Interviewer: What surface of the target does the binder cover?

Designer: A mostly helical patch on an Rrf2 family transcriptional regulator, where charged side chains flank a few hydrophobic ones. The binder is a nanobody. All structures and binding outcomes here are computed, not measured.

Interviewer: The target's sequence is: MDLTLSRRGDYVVRAAIGLAAAWDGNGAYRKIREVAEEMRLPASYTPQLLGILAKAGLAEAKAGRGGGYRLTRHPEEISLLEVIEAAEGDLVSRRCPLRGGPCRWDDVCALHPTWSRASEAIRAILAGTSLLEVARVDRHLDEGGTIPLPPTGHRRTSHRHGRRRSRGLAAS

The starting nanobody is: QVQLQESGGGLVQAGGSLRLSCAASGSISNINAMTWYRQAPGKQREWVATMYSTGLTDYASSVEGRFTLSRDNAKNTVYLQMNSLKPEDTAVYYCNLREGAVRYWGQGTQVTVSS

This is the structural model for those sequences.
Amino acid sequence: MDLTLSRRGDYVVRAAIGLAAAWDGNGAYRKIREVAEEMRLPASYTPQLLGILAKAGLAEAKAGRGGGYRLTRHPEEISLLEVIEAAEGDLVSRRCPLRGGPCRWDDVCALHPTWSRASEAIRAILAGTSLLEVARVDRHLDEGGTIPLPPTGHRRTSHRHGRRRSRGLAAS
Amino acid sequence: QVQLQESGGGLVQAGGSLRLSCAASGSISNINAMTWYRQAPGKQREWVATMYSTGLTDYASSVEGRFTLSRDNAKNTVYLQMNSLKPEDTAVYYCNLREGAVRYWGQGTQVTVSS
């Protein structure tokens, strides 16, 4: 069993962090290109990623000069679970873990009570994490900070890193 | 159920300071975040500052550098130290606690800053 996001899920979460990081107290709109550059997203794919957030009611678009995308709520009011499920659908299948086939006792099995608790625990942890918190951790790491959890083992990018712009005297 | 009680509000002259407290009680298993909001008469509720379980903090740009969060884990209490207060800081200040998907709200405490 491998609890991982799809590539689309990864990119949608990055796009959401980009919108949260630019929150300036008034919810200013952000250009698609700016989000793509800051979050290292494929430029041609970024409109679709932001569209996924918009379809889920997490972002909204404005056309024309001064337009772009913004979150529909303050990022402290948006959960990480909401963002993930916008991209992935239900994070954990409601089907039986025994390969999704028919249950031996209709719609239940011996694993059902424990599996249901595990599924709810995953959802609860992600629902308890705000997008603001994820964006704050992202900024902390970008500033050279560390986190007290084991690293994922992902290889570092071999490409030259684009400069991340910090907000001037504005607070996060 | 979790109960939140704000305290420390009052009347203060511009340039002055106040310290708000938000004490949480009841069946508390895991605090994800404690947040201060404020609402002035006729305005929408405004996010002020958040402290995460990690100890990281975030502040609205309007209060950055003037307001400071701190906590006392033994008392399940978060404090908002408000310095260099301005008349525009006048509002009812609400504490919010996030535990999983559930948000708990306090009753609010009035802060009035006179010129």

Numbering each chain sequentially, how do they meet?

Designer: The binder's R98 and R103, in CDR3, form salt bridges with target E76, and its framework W47 rests on target H74 and L132. In CDR2, Y52 lies against target L132, E133 and R136, while the binder's D58 pairs with target R136 and R139.

Interviewer: The best design so far is our reference. With I to V at binder position 31 as the only difference, is binding predicted to remain the same?

Designer: Yes, about the same, so we keep the starting design. Neither side chain at this CDR1 position makes lasting contact with the target.

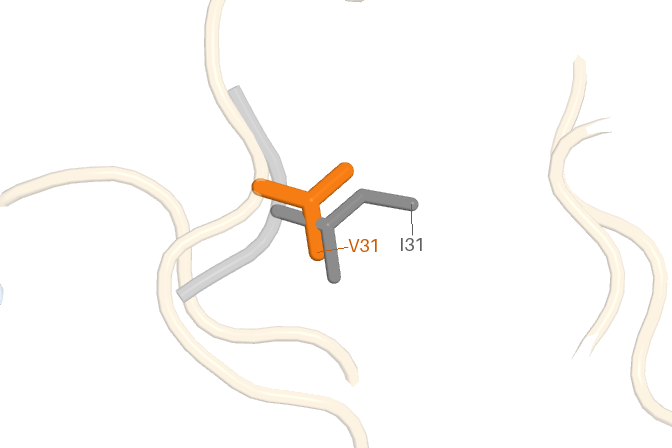
I to V at position 31, with no target residue near enough to draw; close-ups show old side chains gray, new ones orange and target residues blue. Throughout, dashed lines are the polar contacts of just the one model drawn; the description keeps to bonds found in a majority of the models.

Interviewer: Could Y to D at position 59 with R to G at position 103 cost some grip?

Designer: Yes, the predicted grip loosens greatly. Glycine cannot reproduce R103's salt bridge and hydrogen bond to target E76, while binder Y59 has no stable contact to lose. The design has no reliable placement, and either substitution could be responsible.

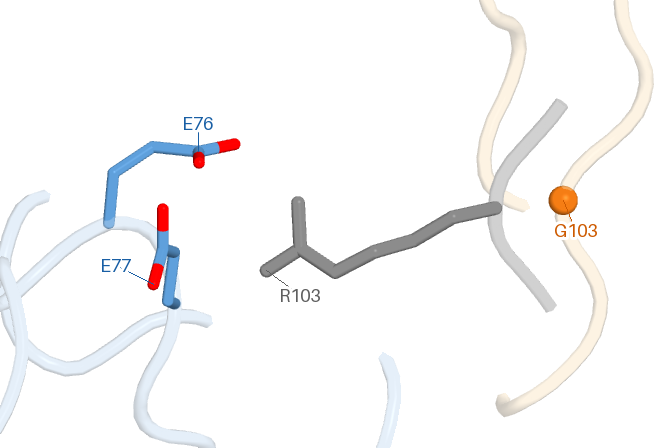
R to G at position 103, with target E76 and E77.

Interviewer: Does N to D at position 32 with R to Q at position 98 make a stronger or weaker binder?

Designer: Much weaker, by prediction, and its position on the target is uncertain. In the reference, N32 touches target G128 and R98 pairs with target E76. Adding an acid while removing a positive charge plausibly suits that glutamate poorly.

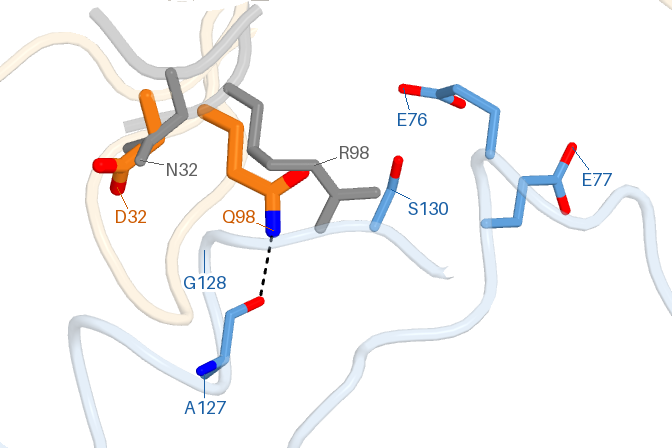
N to D at position 32 and R to Q at position 98, with target E76, E77 and G128.

Interviewer: Should L to N at position 56 with R to Q at position 103 go into affinity maturation?

Designer: They are optional; predicted binding seems unaffected, and the reference stands. Asparagine keeps target R136 but loses V137, and glutamine gives up target E76. The binder's R103 salt bridge therefore looks dispensable here.

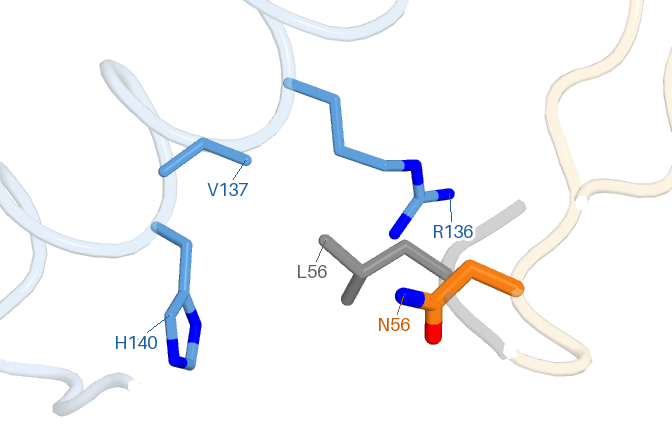
L to N at position 56, with target R136, V137 and H140.

Interviewer: Does S to Q at position 53 with T to V at position 57 outperform the reference?

Designer: No, it is predicted to be on par. Position 53 loses only a glancing contact with target E133. Position 57 hydrogen-bonds to target R136 through its backbone, which valine does too.

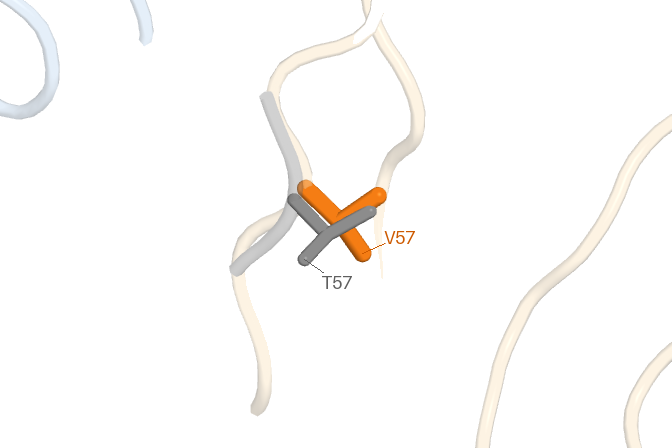
T to V at position 57, with no target residue near enough to draw.

Interviewer: With only T to D at position 57, would binding stay the same?

Designer: No, it is predicted to increase, and this becomes the reference. The backbone bond to target R136 persists, and binder Y52 gains a hydrogen bond to target E76. A negative charge may suit the target's nearby arginines, though no new salt bridge appears.

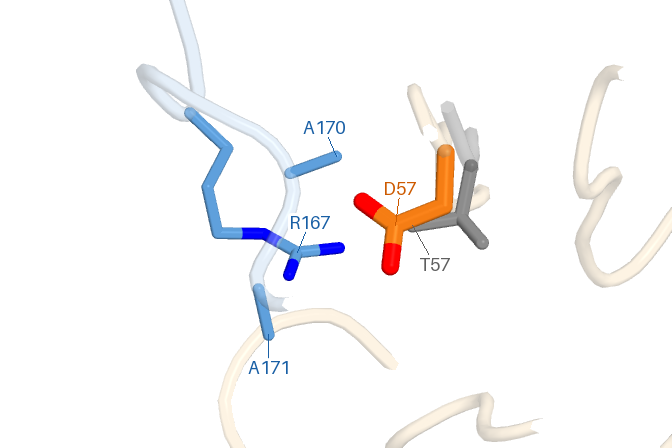
T to D at position 57, with target R167, A170 and A171.

Interviewer: Could L to N at position 56, alone this time, loosen the grip?

Designer: No, the modelled grip stays about as before, and leucine remains. The smaller, polar asparagine retains target R136 but loses V137 and H140. Contacts elsewhere rearrange, perhaps compensating: binder Y37 replaces Y52 in hydrogen-bonding to target E76.

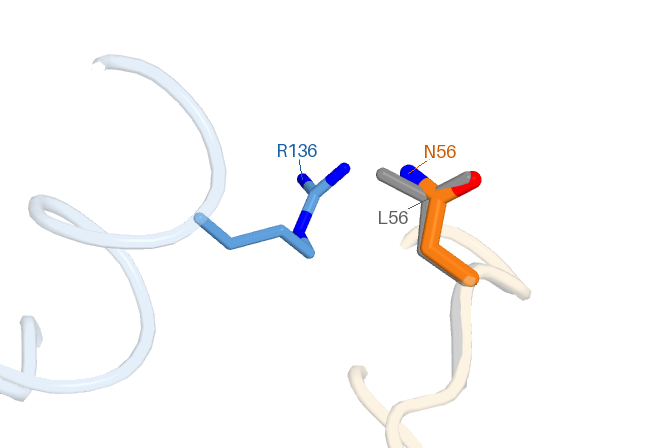
L to N at position 56, with target R136 and the old binder overlaid on the new pose.

Interviewer: Is the design with T to H at position 35 stronger or weaker?

Designer: Far weaker in the prediction, with no dependable pose. This CDR1 threonine just grazes target E76, so I infer that a bulky ring may not fit.

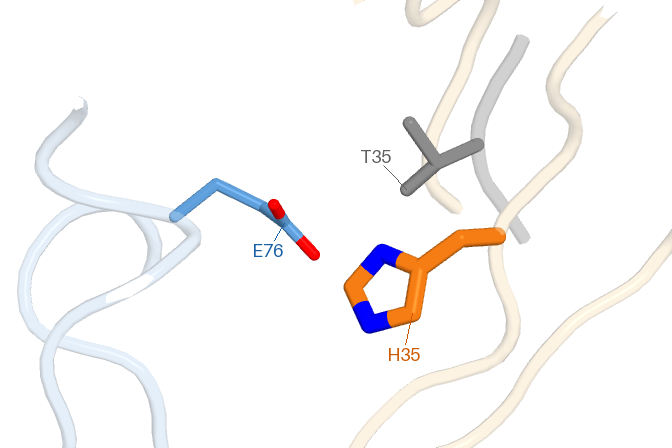
T to H at position 35, with target E76.

Interviewer: Should G to L at position 55 with D to N at position 57 go forward?

Designer: No; they seem to undermine predicted binding severely. Binder G55 has no lasting contact, and D57 bonds to target R136 through its backbone. Losing glycine's flexibility or aspartate's charge might matter, but without a trustworthy pose the contacts cannot say.

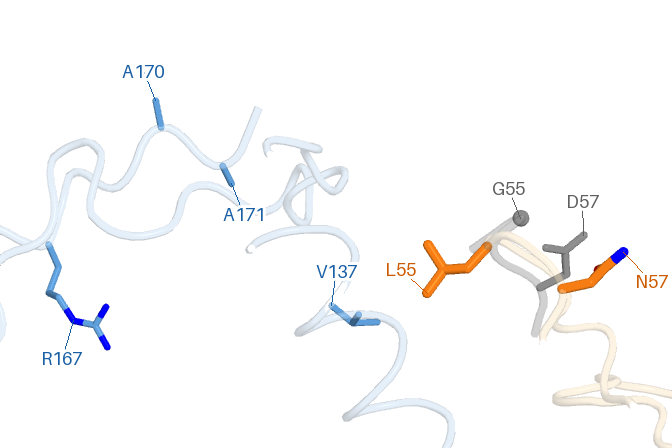
G to L at position 55 and D to N at position 57, with target V137 and R167.

Interviewer: Is it fair to say G to L at position 100 with R to H at position 103 beats the reference?

Designer: No, computed performance is level, so neither is kept. Where glycine skims target A124, A127 and G128, leucine settles against I125, but histidine loses the bonds to target E76. The effects may cancel or both be small.

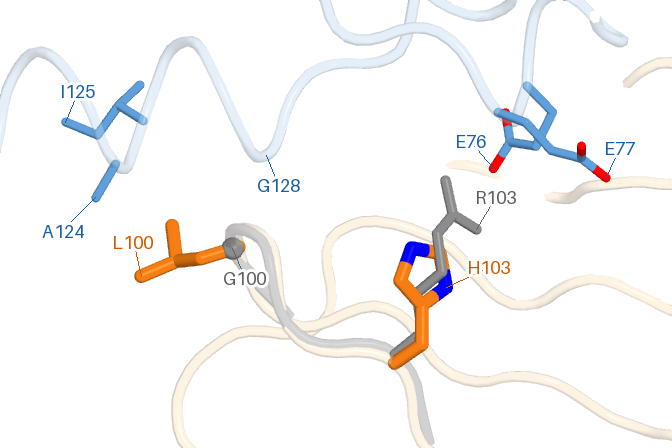
G to L at position 100 and R to H at position 103, with target E76, A124 and I125.

Interviewer: With Y to F at position 52 and S to N at position 53, would binding remain the same?

Designer: No, it is predicted to increase greatly, and both enter the reference. Phenylalanine still lies against target L132, E133 and R136, without tyrosine's hydrogen bonds to E76 and the E133 backbone. Asparagine adds only a light touch on target E133. Perhaps those bonds fail to repay the cost of taking a hydroxyl out of water, though the paired substitutions cannot be separated.

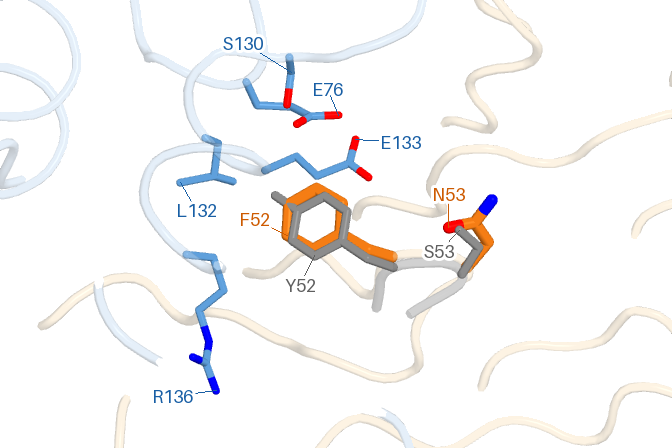
Y to F at position 52 and S to N at position 53, with target E76, L132, E133 and R136.

Interviewer: Could F to Y at position 52 with D to Y at position 57 cost some grip?

Designer: Yes, the expected grip loosens sharply. The ring at 52 keeps its partners, and position 57 keeps its backbone bond to target R136, so contacts don't explain it. The restored hydroxyl and the lost charge are both candidates.

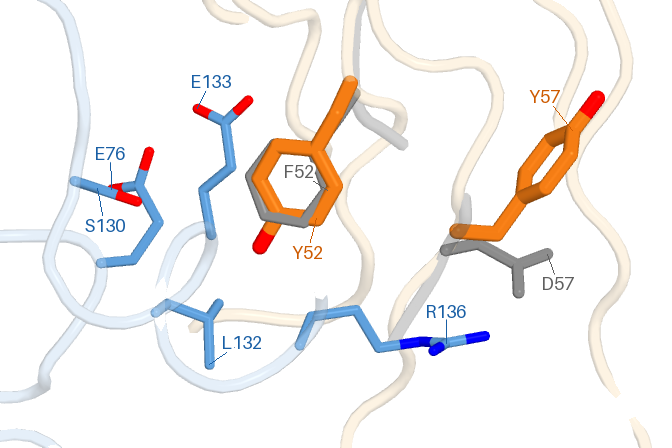
F to Y at position 52 and D to Y at position 57, with target L132, E133 and R136.

Interviewer: Is F to Y at position 52 with G to T at position 100 stronger or weaker?

Designer: Much weaker, as modelled. Tyrosine bonds to the backbone of target E133 but leaves R136. Threonine meets target A124 and makes a backbone bond with G128, yet these additions do not rescue the design.

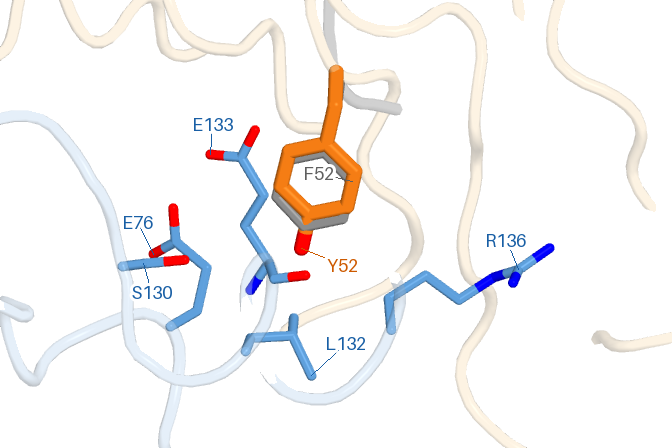
F to Y at position 52, with target L132, E133 and R136.

Interviewer: Should F to Y at position 52 with L to S at position 56 go into maturation?

Designer: No; predicted binding falls steeply. The ring loses target L132, and serine merely brushes target R136, where leucine also covers V137 and H140. All three designs restoring tyrosine fare badly despite keeping binder N53, which points toward phenylalanine, although each carries a second substitution.

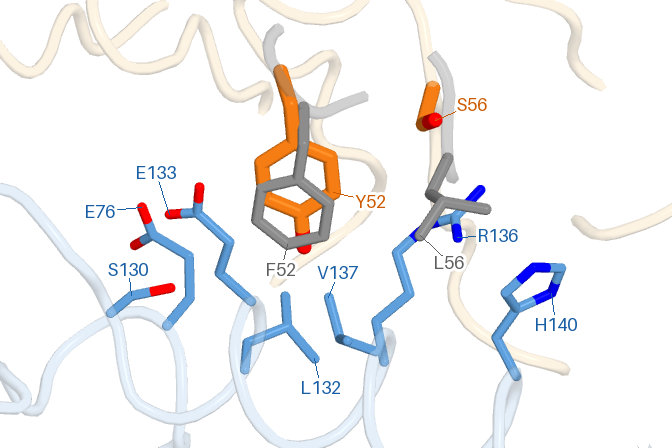
F to Y at position 52 and L to S at position 56, with target L132, R136, V137 and H140.

Interviewer: Does T to N at position 54 with G to Y at position 100 outperform the reference?

Designer: Yes, it is predicted to, and both are carried forward. Tyrosine lies against target A124 and I125, hydrophobic surface that glycine has no side chain to cover. Asparagine picks up faint contacts with target E133 and V137, and binder Y37 gains a hydrogen bond to target E76. The ring is a plausible contributor, but it isn't isolated.

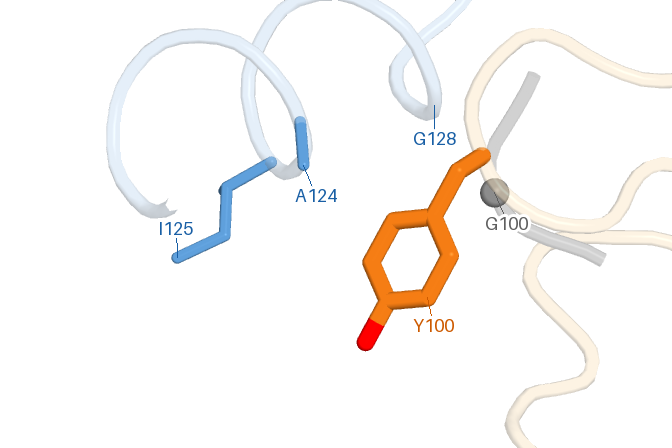
G to Y at position 100, with target A124, I125 and G128.

Interviewer: Would A to M at position 101 with R to S at position 103 leave binding unchanged?

Designer: No, predicted binding decreases. Methionine presses more fully on target A127, but serine loses the salt bridge to target E76. The pose shifts, and binder T35, Y37 and W47 also lose contacts with that glutamate, which may matter more than the salt bridge alone.

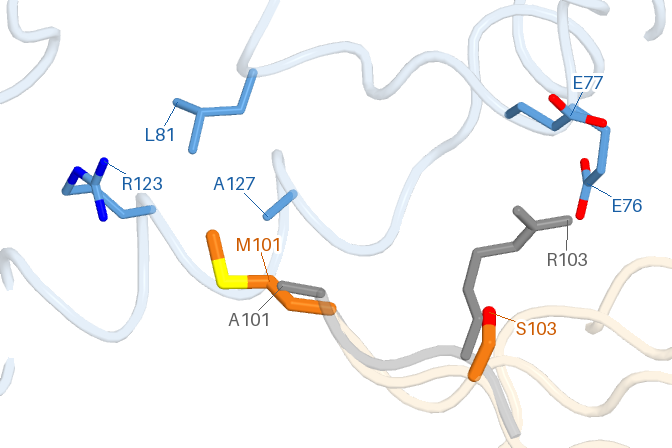
A to M at position 101 and R to S at position 103, with target E76 and A127.

Interviewer: Could A to S at position 101 weaken the grip?

Designer: No, the computed grip holds about steady, and alanine stays. Both small side chains only skim target A127, and a new hydrogen bond from binder T35 to target E76 brings no evident benefit.

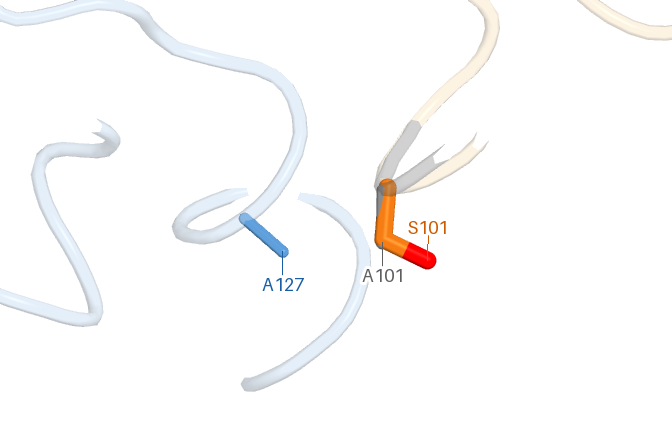
A to S at position 101, with target A127.

Interviewer: Is F to I at position 52 with Y to F at position 100 stronger or weaker?

Designer: Far weaker, by prediction. Position 100 still covers target A124 and I125, whereas isoleucine loses target L132. Binder T35 and W47 also part from target E76, and binder R98 loses its bond to target A127. Losing the flat ring at 52 seems the likelier cause.

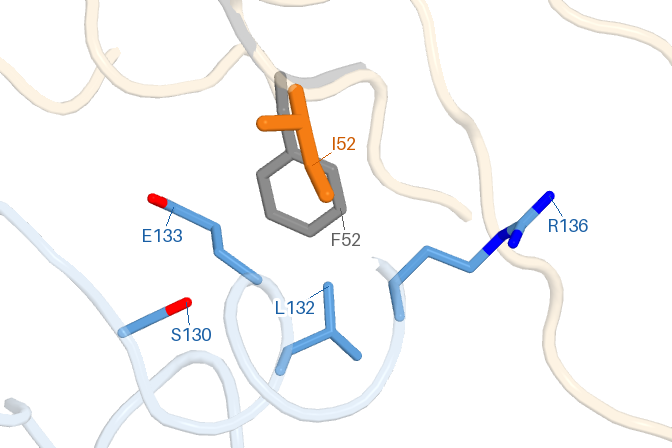
F to I at position 52, with target L132, E133 and R136.

Interviewer: Which design comes out best overall?

Designer: The one combining Y to F at position 52, S to N at 53, T to N at 54, T to D at 57 and G to Y at 100. It is predicted to bind far better than the start, with a confidently modelled interface.

Its sequence is: QVQLQESGGGLVQAGGSLRLSCAASGSISNINAMTWYRQAPGKQREWVATMFNNGLDDYASSVEGRFTLSRDNAKNTVYLQMNSLKPEDTAVYYCNLREYAVRYWGQGTQVTVSS

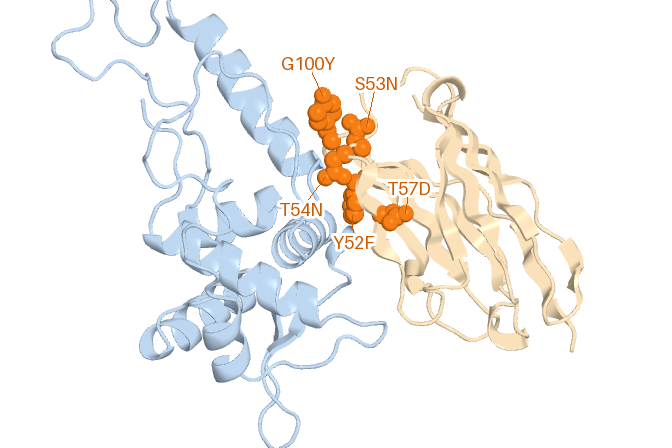
The final complex, with the target pale blue, the binder pale orange and side chains that differ from the start as orange spheres.

Interviewer: What does this target want from a binder?

Designer: The predictions favor two aromatic contacts: phenylalanine at 52 against target L132, E133 and R136, and tyrosine at 100 against target A124 and I125, though each arrives with a partner substitution. They favor aspartate at 57, which helps on its own, beside the binder's D58, which pairs with target R139. Around target E76, they favor keeping the binder's small T35, aromatic Y37 and W47, and positive R98.

Binder positions 31, 56 and 101 tolerate some change, as does 103 in some combinations. The predictions argue against tyrosine or isoleucine at 52 and histidine at 35 and, less conclusively, against giving up glycine at 55 or the charge at 57 or 98.